Mutations in a nanobody designed against SpoVG

The target is the septation regulator SpoVG from Bacillota.

Target sequence: MDISVRIRKITREGAVKAIASVTIDEMFVIHDIKVIAGKTGDFVAMPSKKVPNGSYLDIVHPIHQEFRDIIFKAVMEEYEKAAGSSKTPVAM

Starting nanobody, numbered sequentially along the chain: QVQLVETGGGLVQAGGSLRLSCVASGGIFSNLALGWFRQAPGKERDFVAGIGWDGSQTYYQDSVKGRFTISRDNAKNTVYLQMNSLKPEDTAVYYCKAEEFDFETLEWVLDVWGRGTLVTVSS

This is the structural model for those sequences.
């Protein structure tokens, strides 16, 4: 199973730091994956919609925890690479 | 309004273990990102551990990594901090923190603290 991540946008201000797309096996793409920075950590969030009780339901999501970890790690790694390359050049 | 109540603090010998609990009320727990912070006497409040909405994305201060484990149980509206291999430098008041993210506005809309629970680690 091949996972590729593309960072579509990087934002320096606000809670959302990046918007990403994840392509699975060159056959399926998930858009609007967010990297959200908070005081308790930076979190990857799947696209979601609000349900009547006020919580959020992911529109699409990995079923198995192992695959969820693979996707989230890949998104964070690509974000960190893209954020580093868009900064002032330094020896990294 | 979200309210947080920490329990589980106390006196423990170095090398021992404690489990802290933080029960949340007055909101939608699944919308909260949660964390633990601590404040030693005369120090500023420092990050210890954080956990995302799905319970799988966790973060740790380097000094506690491998010794502390954060977890959440959404059915009980509770976040936990399992503290193993405790050291005297872990002595502090431990605070639970909740942040609520609004996925429609893309903003953090709530930021609340618990009252804290004291952990004392004796040598």
């Amino acid at each position: 199973m091949d996972i590729s991540v593309r960072i579509r946008k990087i934002t320096r201000e606000g809670a959302v730091k990046a918007i990403a797309s994840v392509t699975i096996d060159e056959m399926f793409v998930i858009h609007d994956i967010k990297v959200i920075a908070g005081k308790t950590g930076d979190f990857v969030a799947m696209p979601s919609k609000k349900v009547p009780n006020g919580s959020y339901l992911d529109i699409v999501h990995p079923i198995h925890q192992e695959f969820r970890d693979i996707i989230f790690k890949a998104v964070m790694e690509e974000y960190e690479k893209a954020a580093g390359s868009s900064k002032t050049p330094v020896a990294m | 309004q979200v309210q947080l109540v920490e329990t589980g603090g106390g006196l423990v010998q170095a090398g021992g273990s404690l489990r802290l609990s933080c029960v949340a009320s007055g909101g939608i727990f699944s919308n909260l990102a949660l964390g633990w912070f601590r404040q030693a006497p005369g120090k500023e409040r420092d990050f210890v551990a954080g956990i995302g909405w799905d319970g799988s994305q966790t973060y740790y201060q380097d000094s506690v990594k491998g010794r502390f484990t954060i977890s959440r149980d959404n059915a009980k509206n509770t976040v936990y901090l399992q503290m193993n291999s405790l050291k005297p430098e872990d002595t502090a008041v431990y605070y639970c923190k909740a942040e609520e993210f609004d996925f429609e506005t893309l903003e953090w809309v709530l930021d609340v603290w618990g009252r804290g629970t004291l952990v004392t680690v004796s040598s």

All structures and binding changes described here are computational predictions, not experimental observations.

1. The first candidate combines S30D in CDR1 with E104G in CDR3, and the modelled interface deteriorates. Binder position 30 only grazes target S55 in either form. Glycine at 104 gives up a salt bridge to target K50 and makes a backbone hydrogen bond to target Y56, while binder D54 comes close to the similarly charged target D58. The starting design remains the parent sequence.

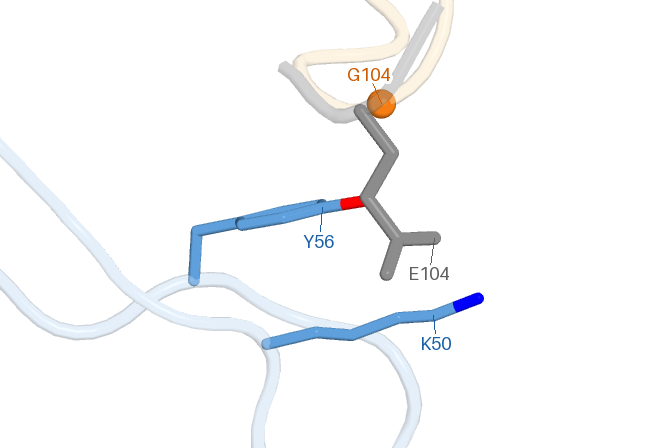
E104G beside target K50 and Y56, with the old side chain in gray, the new one in orange and target residues in blue. Throughout, dashed lines are the polar contacts of just the one model drawn; a bond that most other predictions lack is treated as absent in the text.

2. W53R and G55S in CDR2, with E99D and F103P in CDR3, make the modelled interface deteriorate. Binder R53 gains a salt bridge to target D58, but neither it nor P103 keeps the former aromatic contact with target I36. Binder D99 loses the hydrogen bonds to target K39 and T40, plausibly because aspartate is shorter. Binder position 55 makes no lasting contact.

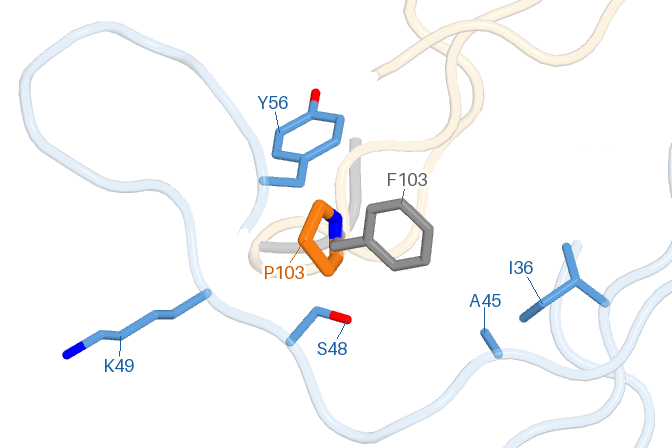
F103P with target I36, A45, S48 and Y56.

3. With G52S in CDR2 and E104Q in CDR3, the modelled interface improves. The serine rests against target F43, which glycine scarcely reaches, while the neutral glutamine forfeits the salt bridge to target K50. Better packing around the target ring may outweigh that loss, although the two effects cannot be separated. This candidate becomes the parent sequence.

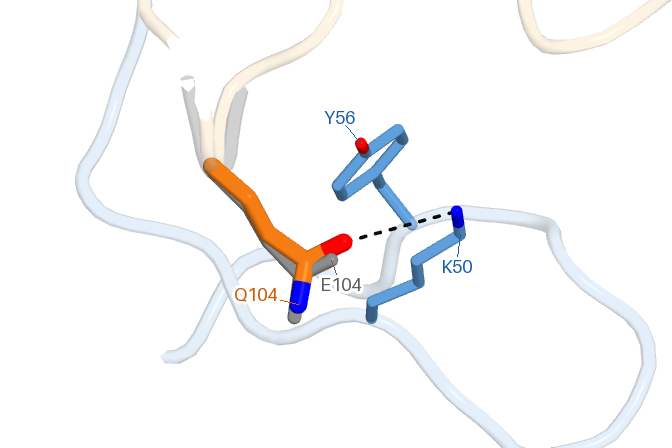
E104Q with target K50 and Y56.

4. This candidate carries L34I in CDR1, D54T in CDR2, and W108M and D111E in CDR3, and its modelled interface deteriorates sharply. In the parent sequence, W108 lies along target I36, A37 and G38, and binder D54 and D111 form salt bridges with target R68 and K39, respectively. The candidate cannot be placed reliably on the target, so the fate of each contact is unknown.

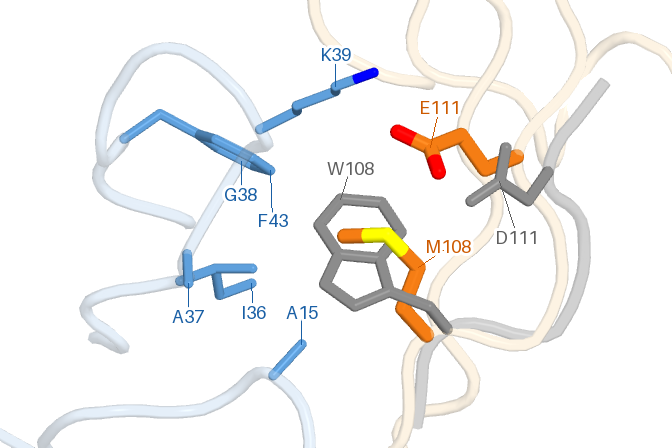
W108M and D111E with target I36, A37, G38 and K39.

5. The CDR2 mutations Q57F and Y59R cause the modelled interface to deteriorate. Phenylalanine still touches target V44 and F72, but it lacks glutamine's amide, and the hydrogen bond to the V44 backbone disappears. The arginine keeps neither tyrosine's packing along target G41, D42 and F43 nor its bond to the D42 backbone. Losing these backbone bonds is a likely cost.

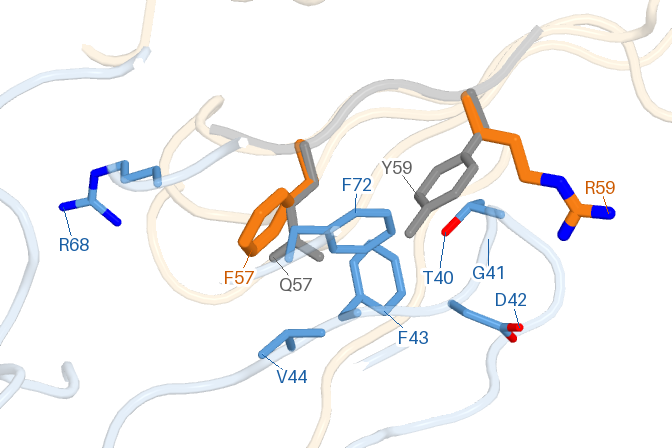
Q57F and Y59R with target G41, D42, F43, V44 and F72.

6. When S30N and L34K in CDR1 accompany F103M and W108Y in CDR3, the modelled interface deteriorates greatly. No dependable binding geometry emerges. The two CDR1 positions are peripheral in the parent sequence, whereas binder F103 and W108 both cover target I36. Disturbing that aromatic cover could be responsible, as could placing a charge at the hydrophobic binder position 34.

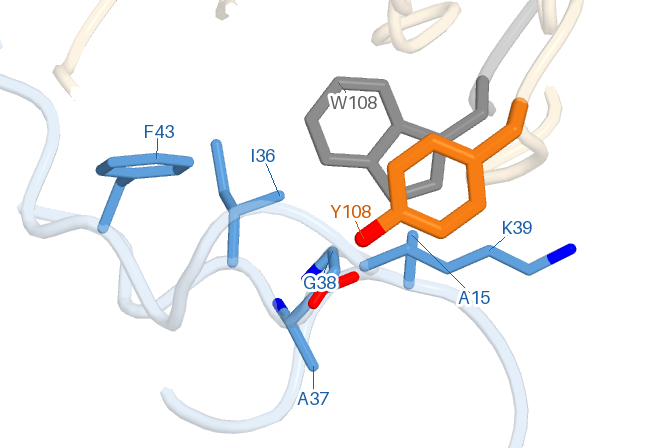
W108Y, superimposed on the parent's pose, with target I36, A37 and G38.

7. L34P in CDR1 and S56G in CDR2 produce a large deterioration of the modelled interface. Glycine keeps the backbone hydrogen bond to target Q65 but has no side chain to lay against target R68. Binder K97 and E99 also lose contacts around target K39. Since binder L34 itself hardly meets the target, proline may act indirectly by distorting the nanobody backbone.

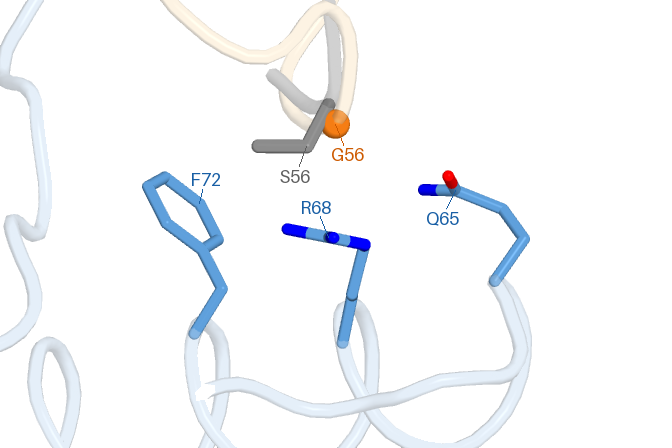
S56G with target Q65, R68 and F72.

8. S56N in CDR2 is paired with K97Y in CDR3, and the modelled interface improves. Asparagine stays against target R68, although the backbone bond to target Q65 is lost. Tyrosine replaces a lysine that sits near the positive charge of target K39, and it contacts both K39 and T40, which may account for the gain. Both mutations enter the parent sequence.

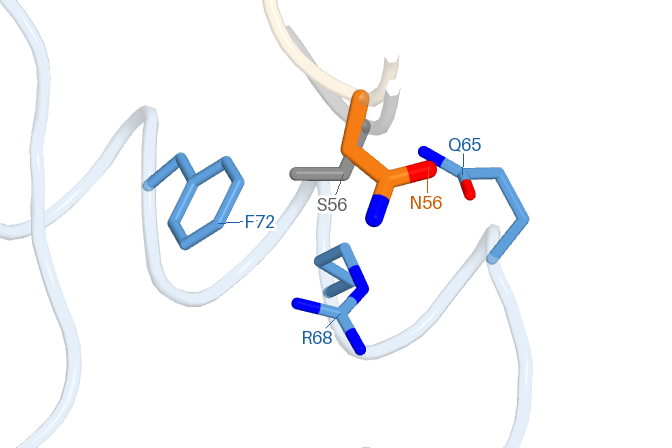
S56N with target Q65, R68 and F72.

9. With Q57V and Y59M in CDR2, the modelled interface deteriorates markedly. The short valine keeps none of glutamine's contacts with target F43, V44 and F72, and methionine reaches only target G41. As in candidate 5, the hydrogen bonds to the target backbone at D42 and V44 both vanish, suggesting that this strand needs well-placed polar partners.

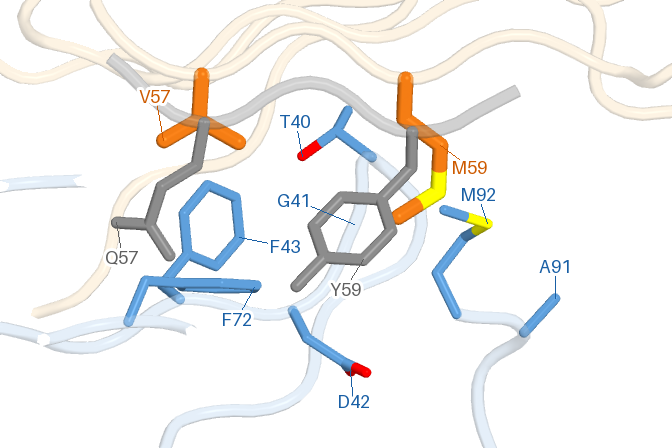
Y59M and Q57V with target G41, D42, F43 and F72.

10. A33V in CDR1 and Y59K in CDR2 leave the modelled interface essentially unchanged. Valine contacts target F43 as alanine does. Lysine covers less of the strand than tyrosine but preserves the contact with target F43 and the bond to the target D42 backbone. Elsewhere, binder E99 loses its hold on target T40 as binder F37 gains contact there. The parent sequence is retained.

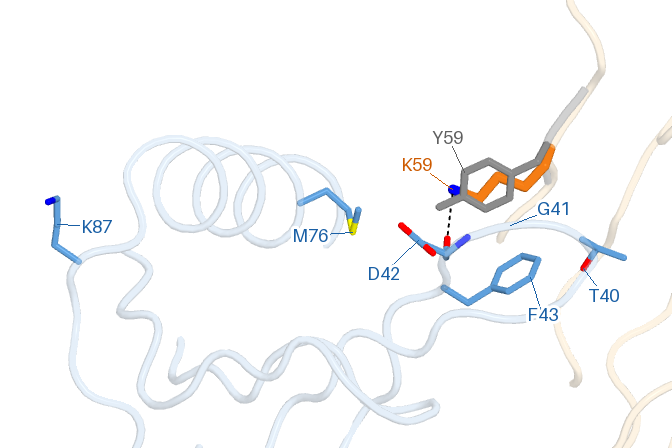
Y59K with target G41, D42 and F43.

11. The candidate with N31D in CDR1 and S52R in CDR2 shows a severe deterioration of the modelled interface. In the parent sequence, N31 bonds to the backbone of target G54, and binder S52 fits against target F43. Arginine may be too large for that space, and aspartate lacks asparagine's hydrogen-bond donor, but there is no reliable pose to distinguish these explanations.

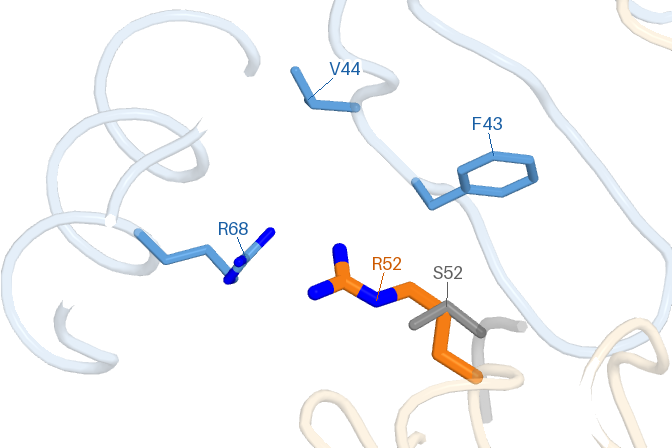
S52R with target F43, V44 and R68.

12. A33S in CDR1, G50Q and N56L in CDR2, and E99Y in CDR3 are introduced together, and the modelled interface deteriorates steeply. The candidate's placement is uncertain. In the parent sequence, E99 bonds to the backbone of target K39 and T40 and to the T40 side chain. Tyrosine is unlikely to reproduce this network, though the other mutations may also contribute.

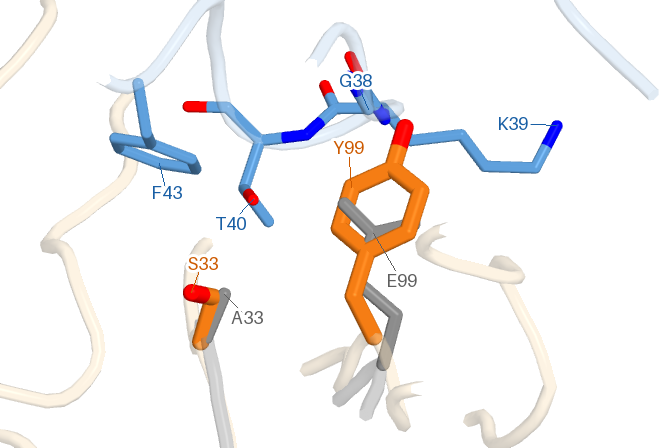
E99Y and A33S, superimposed on the parent's pose, with target G38, K39, T40 and F43.

13. Combining G50N and Y59K in CDR2 with F101Y and L106D in CDR3 makes the modelled interface deteriorate substantially. Binder N50 gains a hydrogen bond to target T40, and binder D106 a salt bridge to target K34. However, binder E99 loses its bonds to T40, the new lysine misses the target D42 backbone, and the new tyrosine leaves target A15 and V16. The added side chain at binder position 50 may displace its neighbours.

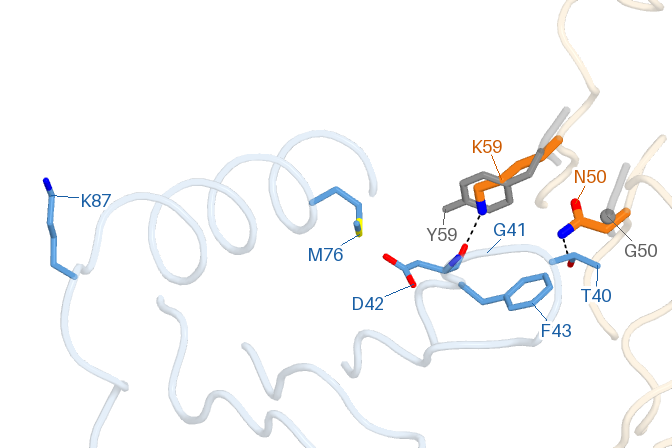
Y59K and G50N with target T40, G41, D42 and F43.

14. After L34M in CDR1 and Y97K in CDR3, the modelled interface deteriorates. Methionine, like leucine, only brushes target T40. Lysine loses tyrosine's packing against T40 and again sits near the like charge of target K39. A salt bridge gained between binder D111 and that target lysine apparently does not compensate.

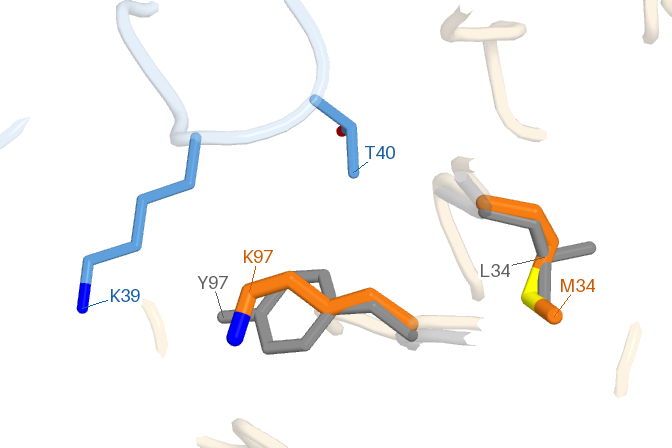
Y97K and L34M with target K39 and T40.

15. This candidate joins A33V in CDR1 and Y59K in CDR2 with Y97R and L106D in CDR3, and the modelled interface improves. Valine contacts target T40 and F43, lysine bonds to the target D42 backbone, and arginine lies against target K39. Aspartate keeps leucine's contacts with target V16 and K34 while adding a salt bridge to K34. Comparison with candidate 10 suggests that the CDR3 pair supplies the gain in this setting. All four mutations pass into the parent sequence.

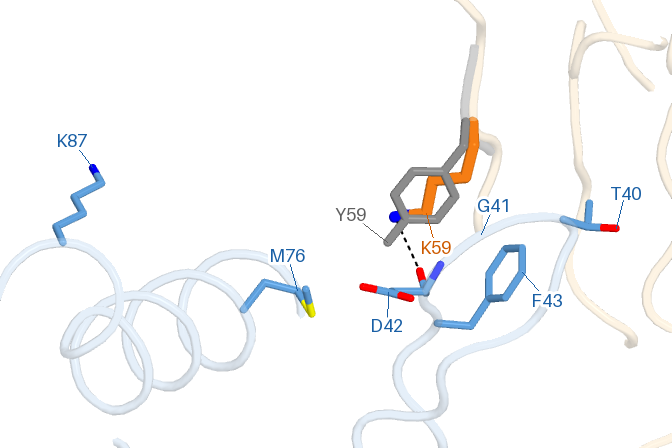
Y59K with target T40, G41, D42 and F43.

16. K59Y in CDR2 and Q104E in CDR3 restore two starting residues, and the modelled interface deteriorates sharply. Tyrosine regains its packing against target G41 and D42, and glutamate its salt bridge to target K50. Binder E99 loses its hydrogen bonds to target T40, but candidate 10 tolerates that same loss, so the contacts do not explain the size of the change.

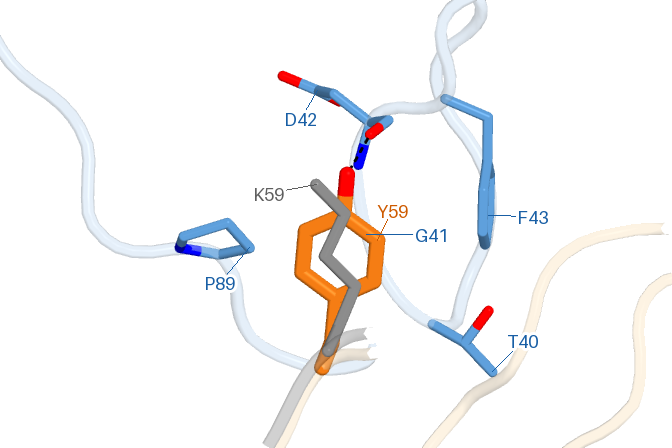
K59Y with target T40, G41, D42 and F43.

17. With the CDR2 mutations I51T and K59R, the modelled interface deteriorates. Binder position 51 remains marginal to the interface, and arginine reproduces lysine's contacts with target D42 and F43. Binder E99 loses one hydrogen bond to target T40. An indirect effect of the smaller, more polar threonine on the nanobody's own packing is possible.

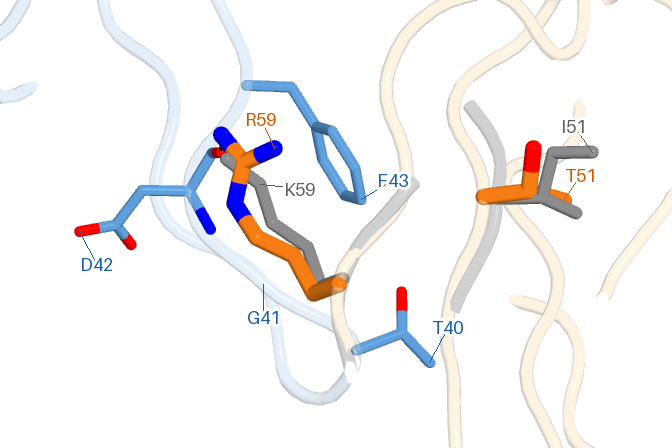
K59R and I51T with target T40, G41, D42 and F43.

18. I28T in CDR1, S52F and N56T in CDR2, and R97K in CDR3 lead to a large deterioration of the modelled interface. The phenylalanine reaches target F43 and A45, but binder W53 loses target F43 and binder F103 loses target I36, which suggests crowding. Binder T28 no longer contacts target G54, binder T56 packs less against target Q65, and the lysine brings its charge close to target K39.

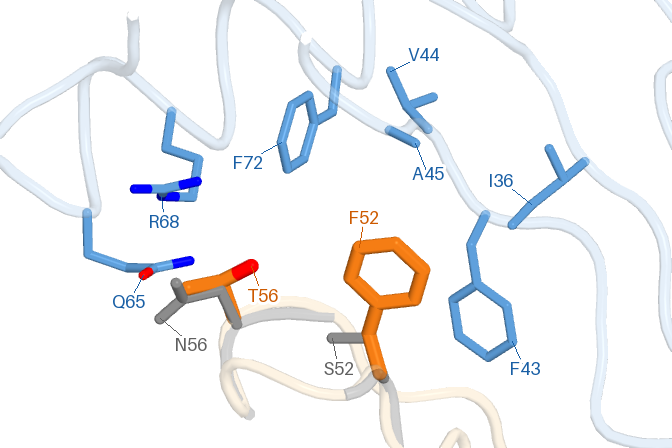
N56T and S52F with target I36, F43, A45, Q65 and R68.

19. When K59Y in CDR2 is combined with R97K in CDR3, the modelled interface deteriorates greatly. Tyrosine recovers its broad contact with target G41 through F43, while lysine approaches the like charge of target K39. Binder W53 loses target A45, and binder N56 its backbone bond to target Q65. Together with candidate 16, this hints that lysine suits position 59 in this background, for reasons the contacts leave unclear.

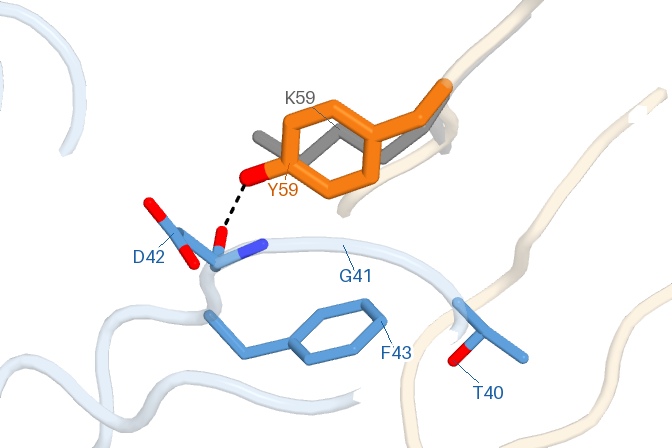
K59Y beside target T40, G41, D42 and F43.

Candidate 15 is the best design overall, and its confidently modelled interface is greatly improved over the start. It differs from the starting nanobody by A33V, G52S, S56N, Y59K, K97R, E104Q and L106D.

Final sequence: QVQLVETGGGLVQAGGSLRLSCVASGGIFSNLVLGWFRQAPGKERDFVAGISWDGNQTKYQDSVKGRFTISRDNAKNTVYLQMNSLKPEDTAVYYCRAEEFDFQTDEWVLDVWGRGTLVTVSS

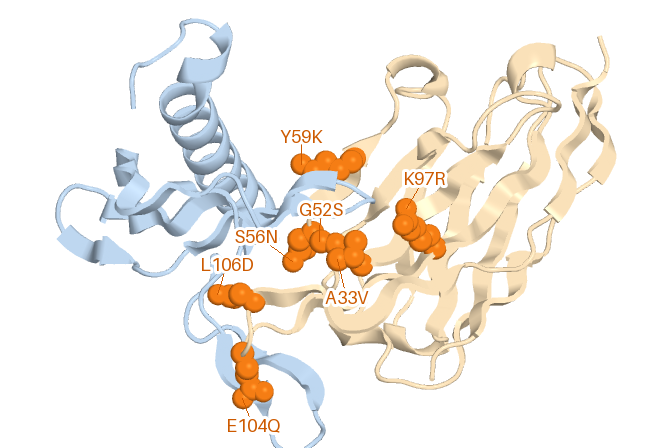
The final complex, with the target in pale blue, the binder in pale orange and side chains that differ from the start as orange spheres.

Because every candidate carries several mutations, preferences at single positions are inferences. The predictions favor a binder that covers the hydrophobic patch of target I36, F43 and A45 with aromatic side chains at binder positions 53, 101, 103 and 108, supported by small residues at 33 and 52. They also favor polar side chains long enough to bond to the target backbone: binder Q57 to target V44, binder K59 to target D42, and binder E99 to target K39 and T40. Around this core, the preferred combination places binder D106 against target K34, binder N56 against target Q65 and R68, and a neutral binder Q104 beside target K50. At binder position 97, next to target K39, candidates with tyrosine or arginine compare favorably with those returning to lysine, so charge alone does not set the preference.

The predictions disfavor candidates with bulky residues at binder position 52, replacements of binder G50 or L34, or loss of binder Q57, E99, F103 or W108. An added salt bridge is not expected to help when it comes at the expense of the aromatic packing or the hydrogen bonds to the target backbone.